# Nanobody variants against a DUF493 domain-containing protein

The target is a DUF493 domain-containing protein: MDKKIEEFYERLKVELDNSNNWPAEYLFKFIVPTVDDNVMRVENAFDCMGAVIKTTKSKTGKFTSVSVDVTMKNADEIIAKYQEVGTIKGIVSL

The starting nanobody, numbered sequentially rather than by an antibody scheme: EVQLVESGGGVVQPGGSLRLSCAASGFDFSFYQMNWYRQAAGIERELIARIRRDGRAYYVDSVKGRFTISRDNSENTMYLQMNSLRAEDTGLYYCAKLQINIARPSLYLIWGQGTLVTVSS

Here is the predicted structure of the unmutated complex.
């Protein structure tokens, strides 16, 4: 399990490095259940980074879409953010 | 939802030209590298060109100098200009976008439906 996740992030790093010249703007898109402090947890992961964050609730209010437009220094920093917010139960990264 | 719709395919003689389009929706097109692939009968899809968000292009050797990839971020559209077409260029042409799924950790391509290019005399 951990080995598969590490292999995934290694492959993701290669693709990110192939696609970008760092530093570069990167767009994160997350969907979280609208419960507990999930939206605040996503927002806090990007505090003090100059991020532009937009949130939109689903029609039923059960899910919230969180878009984060932020300048990232390298692929490792992006991966660290995915890992940080990936602990939120029910999160989907688009 | 991410949607990619190719168009511009057709029947053309060797030495001819075609321009393919890929109309994109459901994502922030200007933030992503985009790809063209092609598939000849009985063969797996092969990458032929990529274009980064800043417009920098990559081509495989078999199309380099004959094909030009471009993008118009204001129209959410990618293009493939194909010149000096050869019989071996016959196939289905697909545009593709890399998709990341963190929860089921996977990287995969989202494809359009394809547009058929037939080069025959």
């Amino acid at each position: 399990m951990d080995k598969k996740i590490e292999e995934f992030y290694e492959r993701l790093k290669v693709e990110l490095d192939n696609s970008n010249n760092w530093p570069a703007e990167y767009l994160f898109k997350f969907i979280v259940p609208t419960v507990d402090d999930n939206v605040m947890r996503v927002e806090n992961a990007f505090d003090c980074m100059g991020a532009v964050i937009k949130t939109t609730k689903s029609k039923t209010g059960k899910f919230t879409s969180v878009s984060v437009d932020v300048t990232m220094k390298n692929a490792d920093e992006i991966i660290a953010k995915y890992q940080e917010v990936g602990t939120i139960k029910g999160i989907v990264s688009l | 939802e991410v949607q990619l719709v190719e168009s511009g395919g057709g029947v053309v003689q060797p030495g001819g030209s075609l321009r393919l389009s890929c109309a994109a929706s459901g994502f922030d097109f200007s933030f992503y590298q985009m790809n063209w692939y092609r598939q000849a009968a009985g063969i797996e899809r092969e990458l032929i060109a990529r274009i980064r968000r800043d417009g920098r292009a990559y081509y495989v050797d078999s199309v380099k100098g004959r094909f030009t990839i471009s993008r118009d971020n204001s129209e959410n559209t990618m293009y493939l200009q194909m010149n000096s077409l050869r019989a071996e260029d016959t196939g289905l042409y697909y545009c593709a976008k890399l998709q990341i799924n963190i929860a089921r950790p996977s990287l995969y391509l989202i494809w359009g439906q394809g547009t058929l290019v037939t080069v025959s005399s």

Every structure and binding outcome here comes from prediction, and none has been measured.

## R56->S

Binder R56, in CDR2, only grazes N21 in a target loop. Replacing it with serine is predicted to be helpful, and this variant becomes the current lead.

S56 makes equally little contact, so the differences lie elsewhere. Binder R52 gains a hydrogen bond to the backbone of target S19, and binder R53 trades a hydrogen bond to the target E25 backbone for a salt bridge with D69. The backbone of binder I102 bonds to target S93, though some packing against target F8 and L27 is lost. Removing a long, little-used side chain may let the loops settle differently.

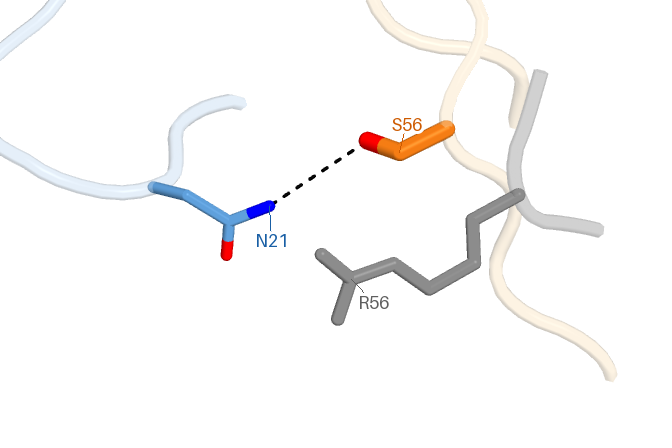
R56->S beside target N21, with the old side chain in gray, the new one in orange and target residues in blue. In every panel, a dashed line is a polar contact in that particular model; some don't hold up in repeat predictions, and the text doesn't count them.

## L98->N

In CDR3, binder L98 rests against E15 on a target helix. The asparagine variant is a poorer predicted binder than the current lead, so leucine stays.

N98 keeps that contact and adds a hydrogen bond to E15. However, binder R50 loses its salt bridge to the same glutamate, and binder R53 loses its bridge to target D69. The new bond probably fails to repay the interactions it displaces.

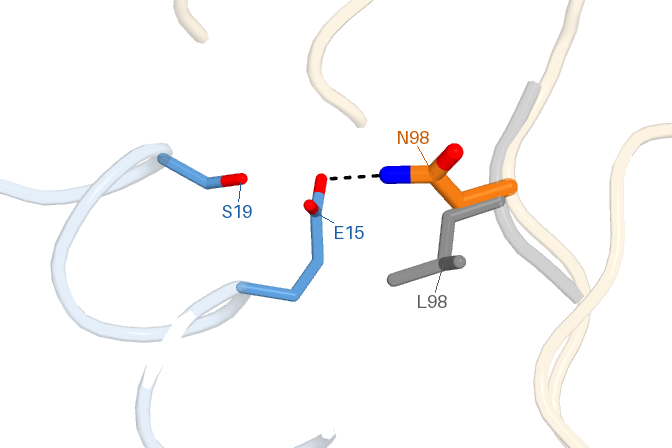
L98->N with target E15 and S19.

## D54->L

Binder D54, in CDR2, has no lasting contact with the target. Leucine here is predicted to be very harmful and is dropped.

The variant cannot be placed reliably on the target, so there are no contacts to explain the result. One possibility is that aspartate supports the loop's shape or balances the neighboring binder arginines.

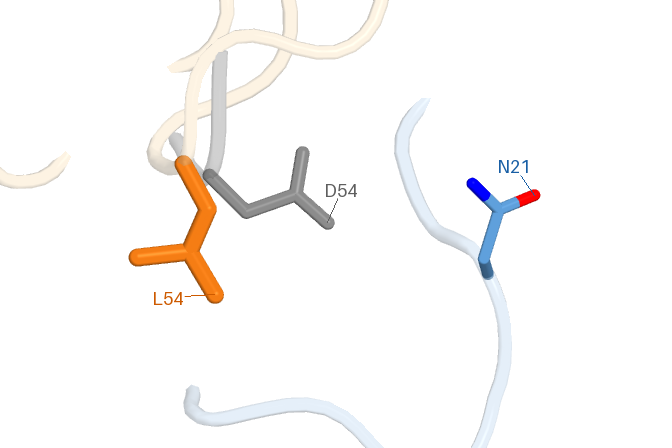
D54->L laid onto the current lead's pose, with target N21.

## P105->L

Binder P105, in CDR3, lies against target F8. With leucine, the design is a far better predicted binder and takes over as the current lead.

L105 reaches K4 and I5 as well as F8 along the target helix. Binder I102 also picks up target F8 and Y9, although backbone hydrogen bonds to target S93 are lost. Leucine likely covers nonpolar surface beyond the reach of proline's compact ring, and a less constrained backbone may contribute.

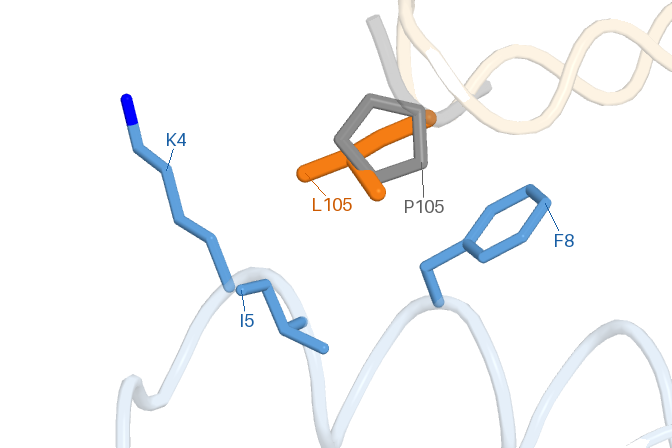
P105->L with target K4, I5 and F8.

## R53->N

Binder R53, in CDR2, leans on target E25 and forms salt bridges with both E25 and D69. The mutation to asparagine is predicted to be harmful, and arginine is kept.

N53 hydrogen-bonds to target N20 instead, while binder Y32 loses target L27 and binder Q33 loses its bond to target S19. A short, neutral amide seems a poor substitute for a long, positive side chain between two acids.

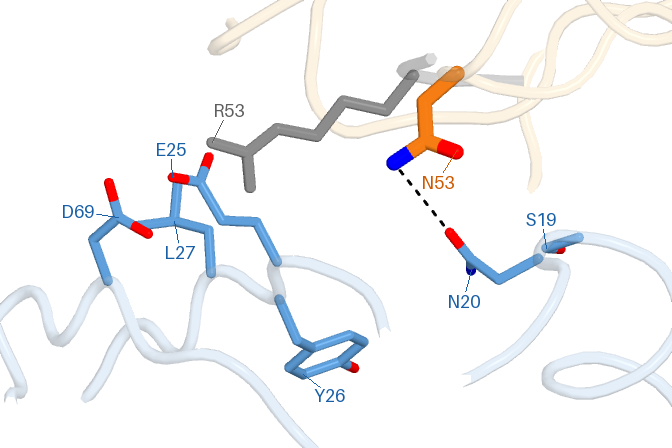
R53->N with target S19, N20, E25, Y26, L27 and D69.

## N101->V

In CDR3, binder N101 contacts L94, the target's last residue. Valine is predicted to be harmless but brings no gain, so the current lead stands.

V101 only brushes target F8, S93 and L94. Close contact with L94 is apparently dispensable, at least with a compact replacement.

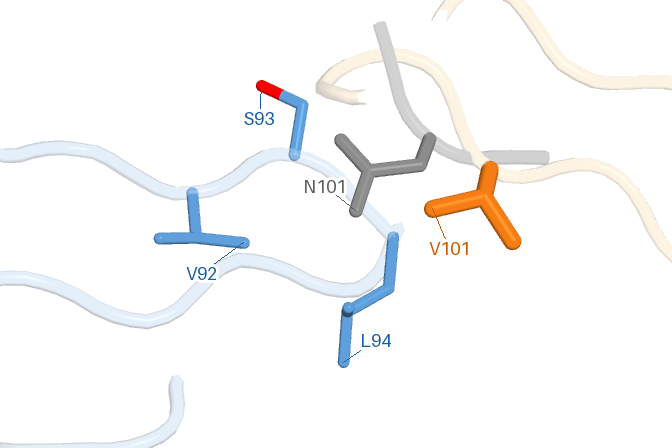
N101->V with target V92, S93 and L94.

## Y32->W

Binder Y32, in CDR1, sits against L27 on a target strand. Tryptophan makes a poorer predicted binder and is not carried forward.

W32 hardly reaches L27, although binder D28 now contacts it. The larger ring presumably cannot sit as tyrosine does, so the extra bulk yields less packing.

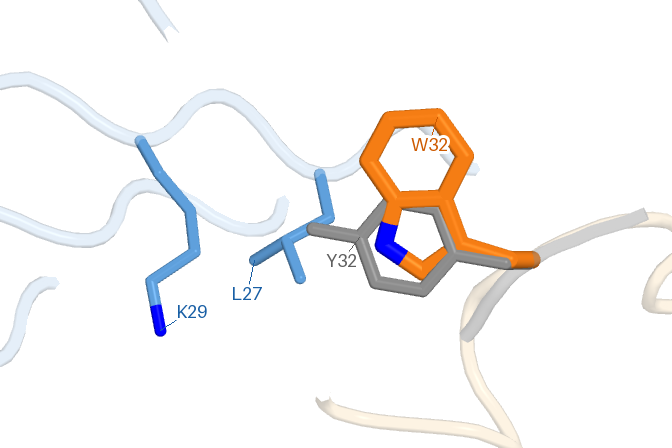
Y32->W with target L27 and K29.

## N101->Q

This mutation lengthens binder N101, the neighbor of target L94, by one methylene while keeping its amide. It is predicted to be harmful, and asparagine remains.

Q101 loses L94 and only skims target F8 and S93. Valine also loosens the L94 contact without penalty, so that alone is an incomplete explanation. The position may simply accommodate short side chains more easily.

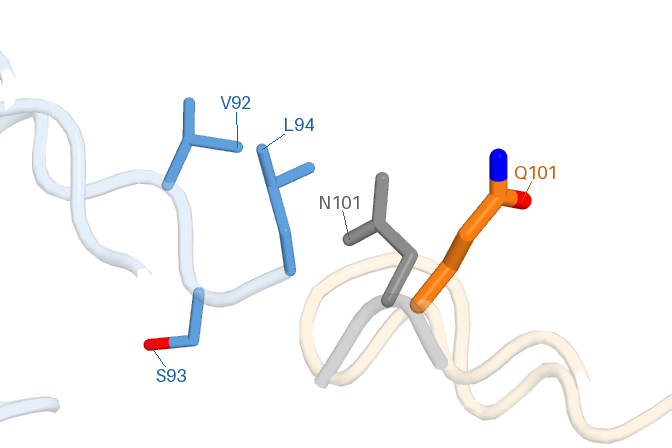
N101->Q with target V92, S93 and L94.

## F31->H

Binder F31, in CDR1, touches both nonpolar L27 and acidic D69 on the target's strands. Histidine is predicted to be helpful and joins S56 and L105 in the current lead.

H31 retains the L27 packing and hydrogen-bonds to D69. A ring with polar nitrogens plausibly suits this mixed surface better than a hydrocarbon ring does. Over in CDR3, the backbone of binder L107 also gains a hydrogen bond to target R11.

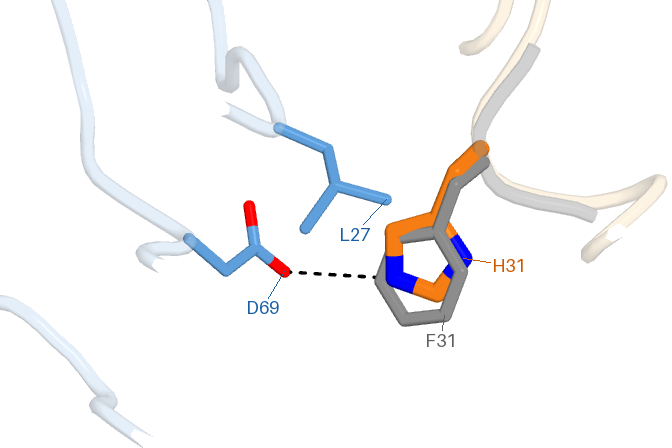
F31->H with target L27 and D69.

## R52->K

Binder R52, in CDR2, runs along target loop residues S19, N20 and N21 and hydrogen-bonds to the backbone of N18. The lysine variant is a far poorer predicted binder, so arginine stays.

K52 touches S19 and bonds to N21 but gives up N18 and N20. The hydrogen bonds from binder S56 to target N21 and from binder L107 to target R11 also disappear. Since the charge is unchanged, arginine's flat guanidinium group and its spread of donors are probably what this loop favors.

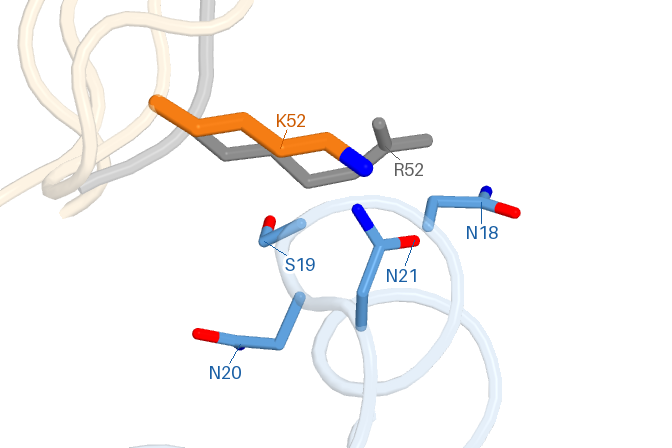
R52->K with target N18, S19, N20 and N21.

## A103->L

In CDR3, binder A103 nestles against target V92 and makes a backbone-to-backbone hydrogen bond with S93. Enlarging it to leucine is predicted to be harmful, leaving the current lead unchanged.

L103 holds no consistent contact with the target, and binder R52 and L107 lose hydrogen bonds too. A small side chain likely lets the two backbones approach closely enough to pair.

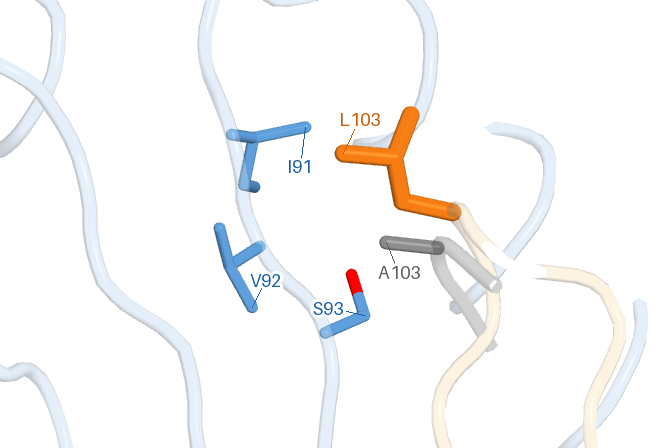
A103->L with target I91, V92 and S93.

## S106->T

Binder S106, in CDR3, makes only glancing contact with target F8. The threonine variant is about as good a predicted binder as the current lead, which keeps serine.

T106 is just as peripheral, suggesting that the added methyl group finds little to grip or bump into.

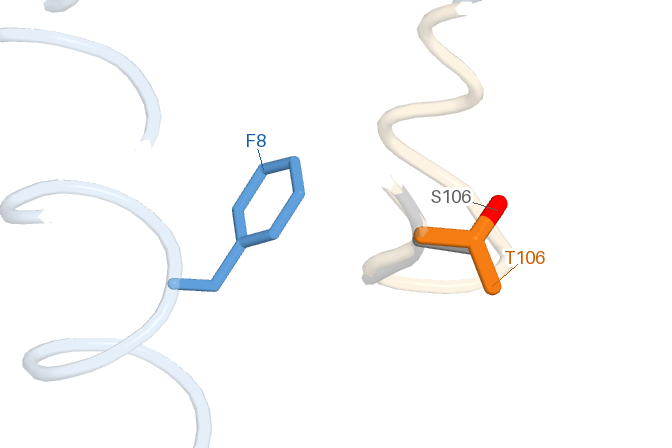
S106->T with target F8.

## L105->G

Binder L105 covers target I5 and F8 in the current lead. Removing its side chain gives a poorer predicted binder, so leucine is retained.

G105 has only faint contact with target F8 and R11, and binder L107 loses its hydrogen bond to R11. Together with the proline comparison, this suggests that leucine's advantage comes from nonpolar reach more than from backbone freedom.

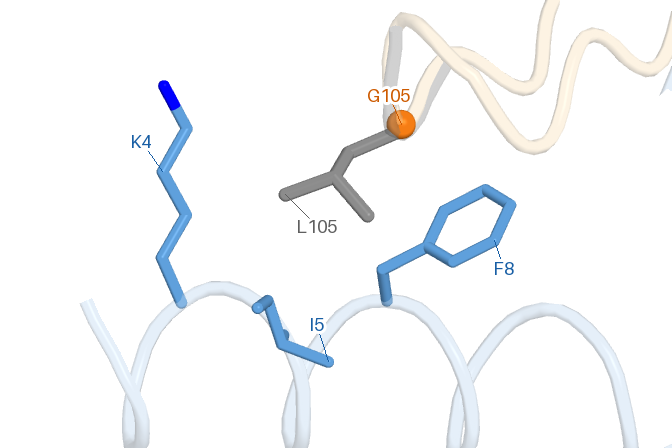
L105->G with target K4, I5 and F8.

## D54->G

In the current lead, binder D54 just brushes target N21. Glycine is predicted to be very harmful here, and aspartate stays.

G54 does not engage the target, and binder R52 and S56 both lose target N21, though R52 gains a bond to the target S19 backbone. With leucine and glycine both faring badly, aspartate probably acts indirectly by organizing CDR2. Its own target contacts do not explain so large an effect.

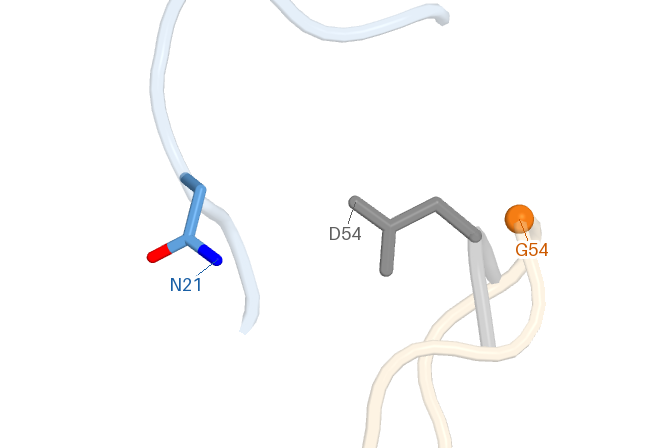
D54->G with target N21.

## I102->L

Binder I102, in CDR3, fits against target F8, Y82 and S93 and pairs its backbone with that of S93. Its isomer leucine yields a poorer predicted binder and is set aside.

L102 keeps all those interactions and adds target Y9, so local contacts do not explain the decline. Elsewhere, binder R52 and L107 lose their hydrogen bonds to target N18 and R11, respectively. The different branching may shift how the nanobody sits.

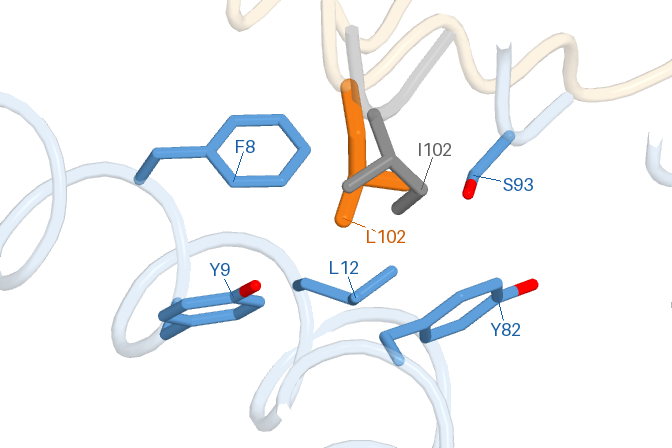
I102->L with target F8, Y9, L12, Y82 and S93.

## L107->R

Binder L107, in CDR3, lies across target helix residues F8, R11, L12 and E15, with its backbone bonded to R11. Arginine is predicted to be very harmful and is not adopted.

R107 contacts the same residues and forms a salt bridge with E15, but it brings a positive charge close to R11. Binder Q33, R52 and S56 also lose interactions with the target loop. Repulsion, plus the cost of placing a charge against F8 and L12, likely outweighs the bridge.

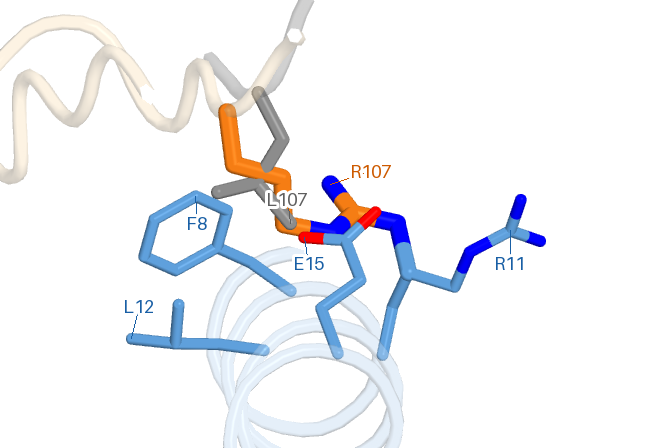
L107->R with target F8, R11, L12 and E15.

## F31->H, R56->S and P105->L together

The best design overall carries these three mutations and is a far better predicted binder than the start: EVQLVESGGGVVQPGGSLRLSCAASGFDFSHYQMNWYRQAAGIERELIARIRRDGSAYYVDSVKGRFTISRDNSENTMYLQMNSLRAEDTGLYYCAKLQINIARLSLYLIWGQGTLVTVSS

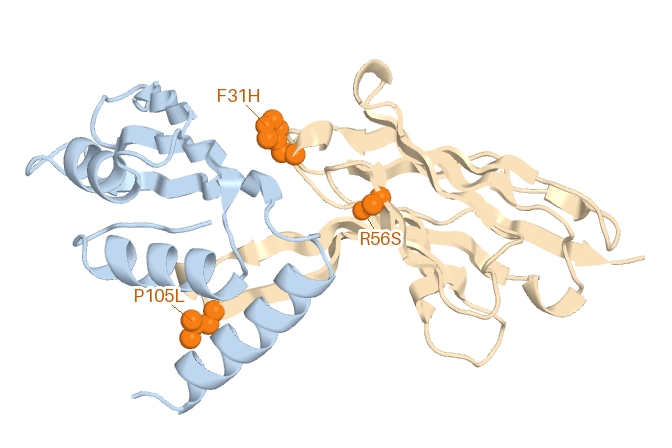
The whole final complex, with the target in pale blue, the binder in pale orange and the side chains from F31->H, R56->S and P105->L as orange spheres.

## What this target wants from a binder

The predictions favor a nonpolar CDR3 face against the target helix bearing I5, F8, L12 and E15. Leucine is preferred at binder positions 98, 105 and 107 and isoleucine at 102, with the untested I100 also in contact. A small residue at 103 appears to allow backbone pairing with target S93.

On the target's strands, they favor binder H31 spanning L27 and D69, binder Y32 against L27, and binder R53 bridging E25 and D69. The target's N18 to N21 stretch is best served by arginine at binder position 52 and serine at 56, with D54 retained despite its minimal contact.

The predictions argue against extra bulk at binder positions 32 and 103, a longer amide at 101, lysine at 52 and positive charge beside target R11. Valine at 101 and threonine at 106 are tolerated without benefit. A new hydrogen bond or salt bridge looks worthwhile mainly when the surrounding interactions survive.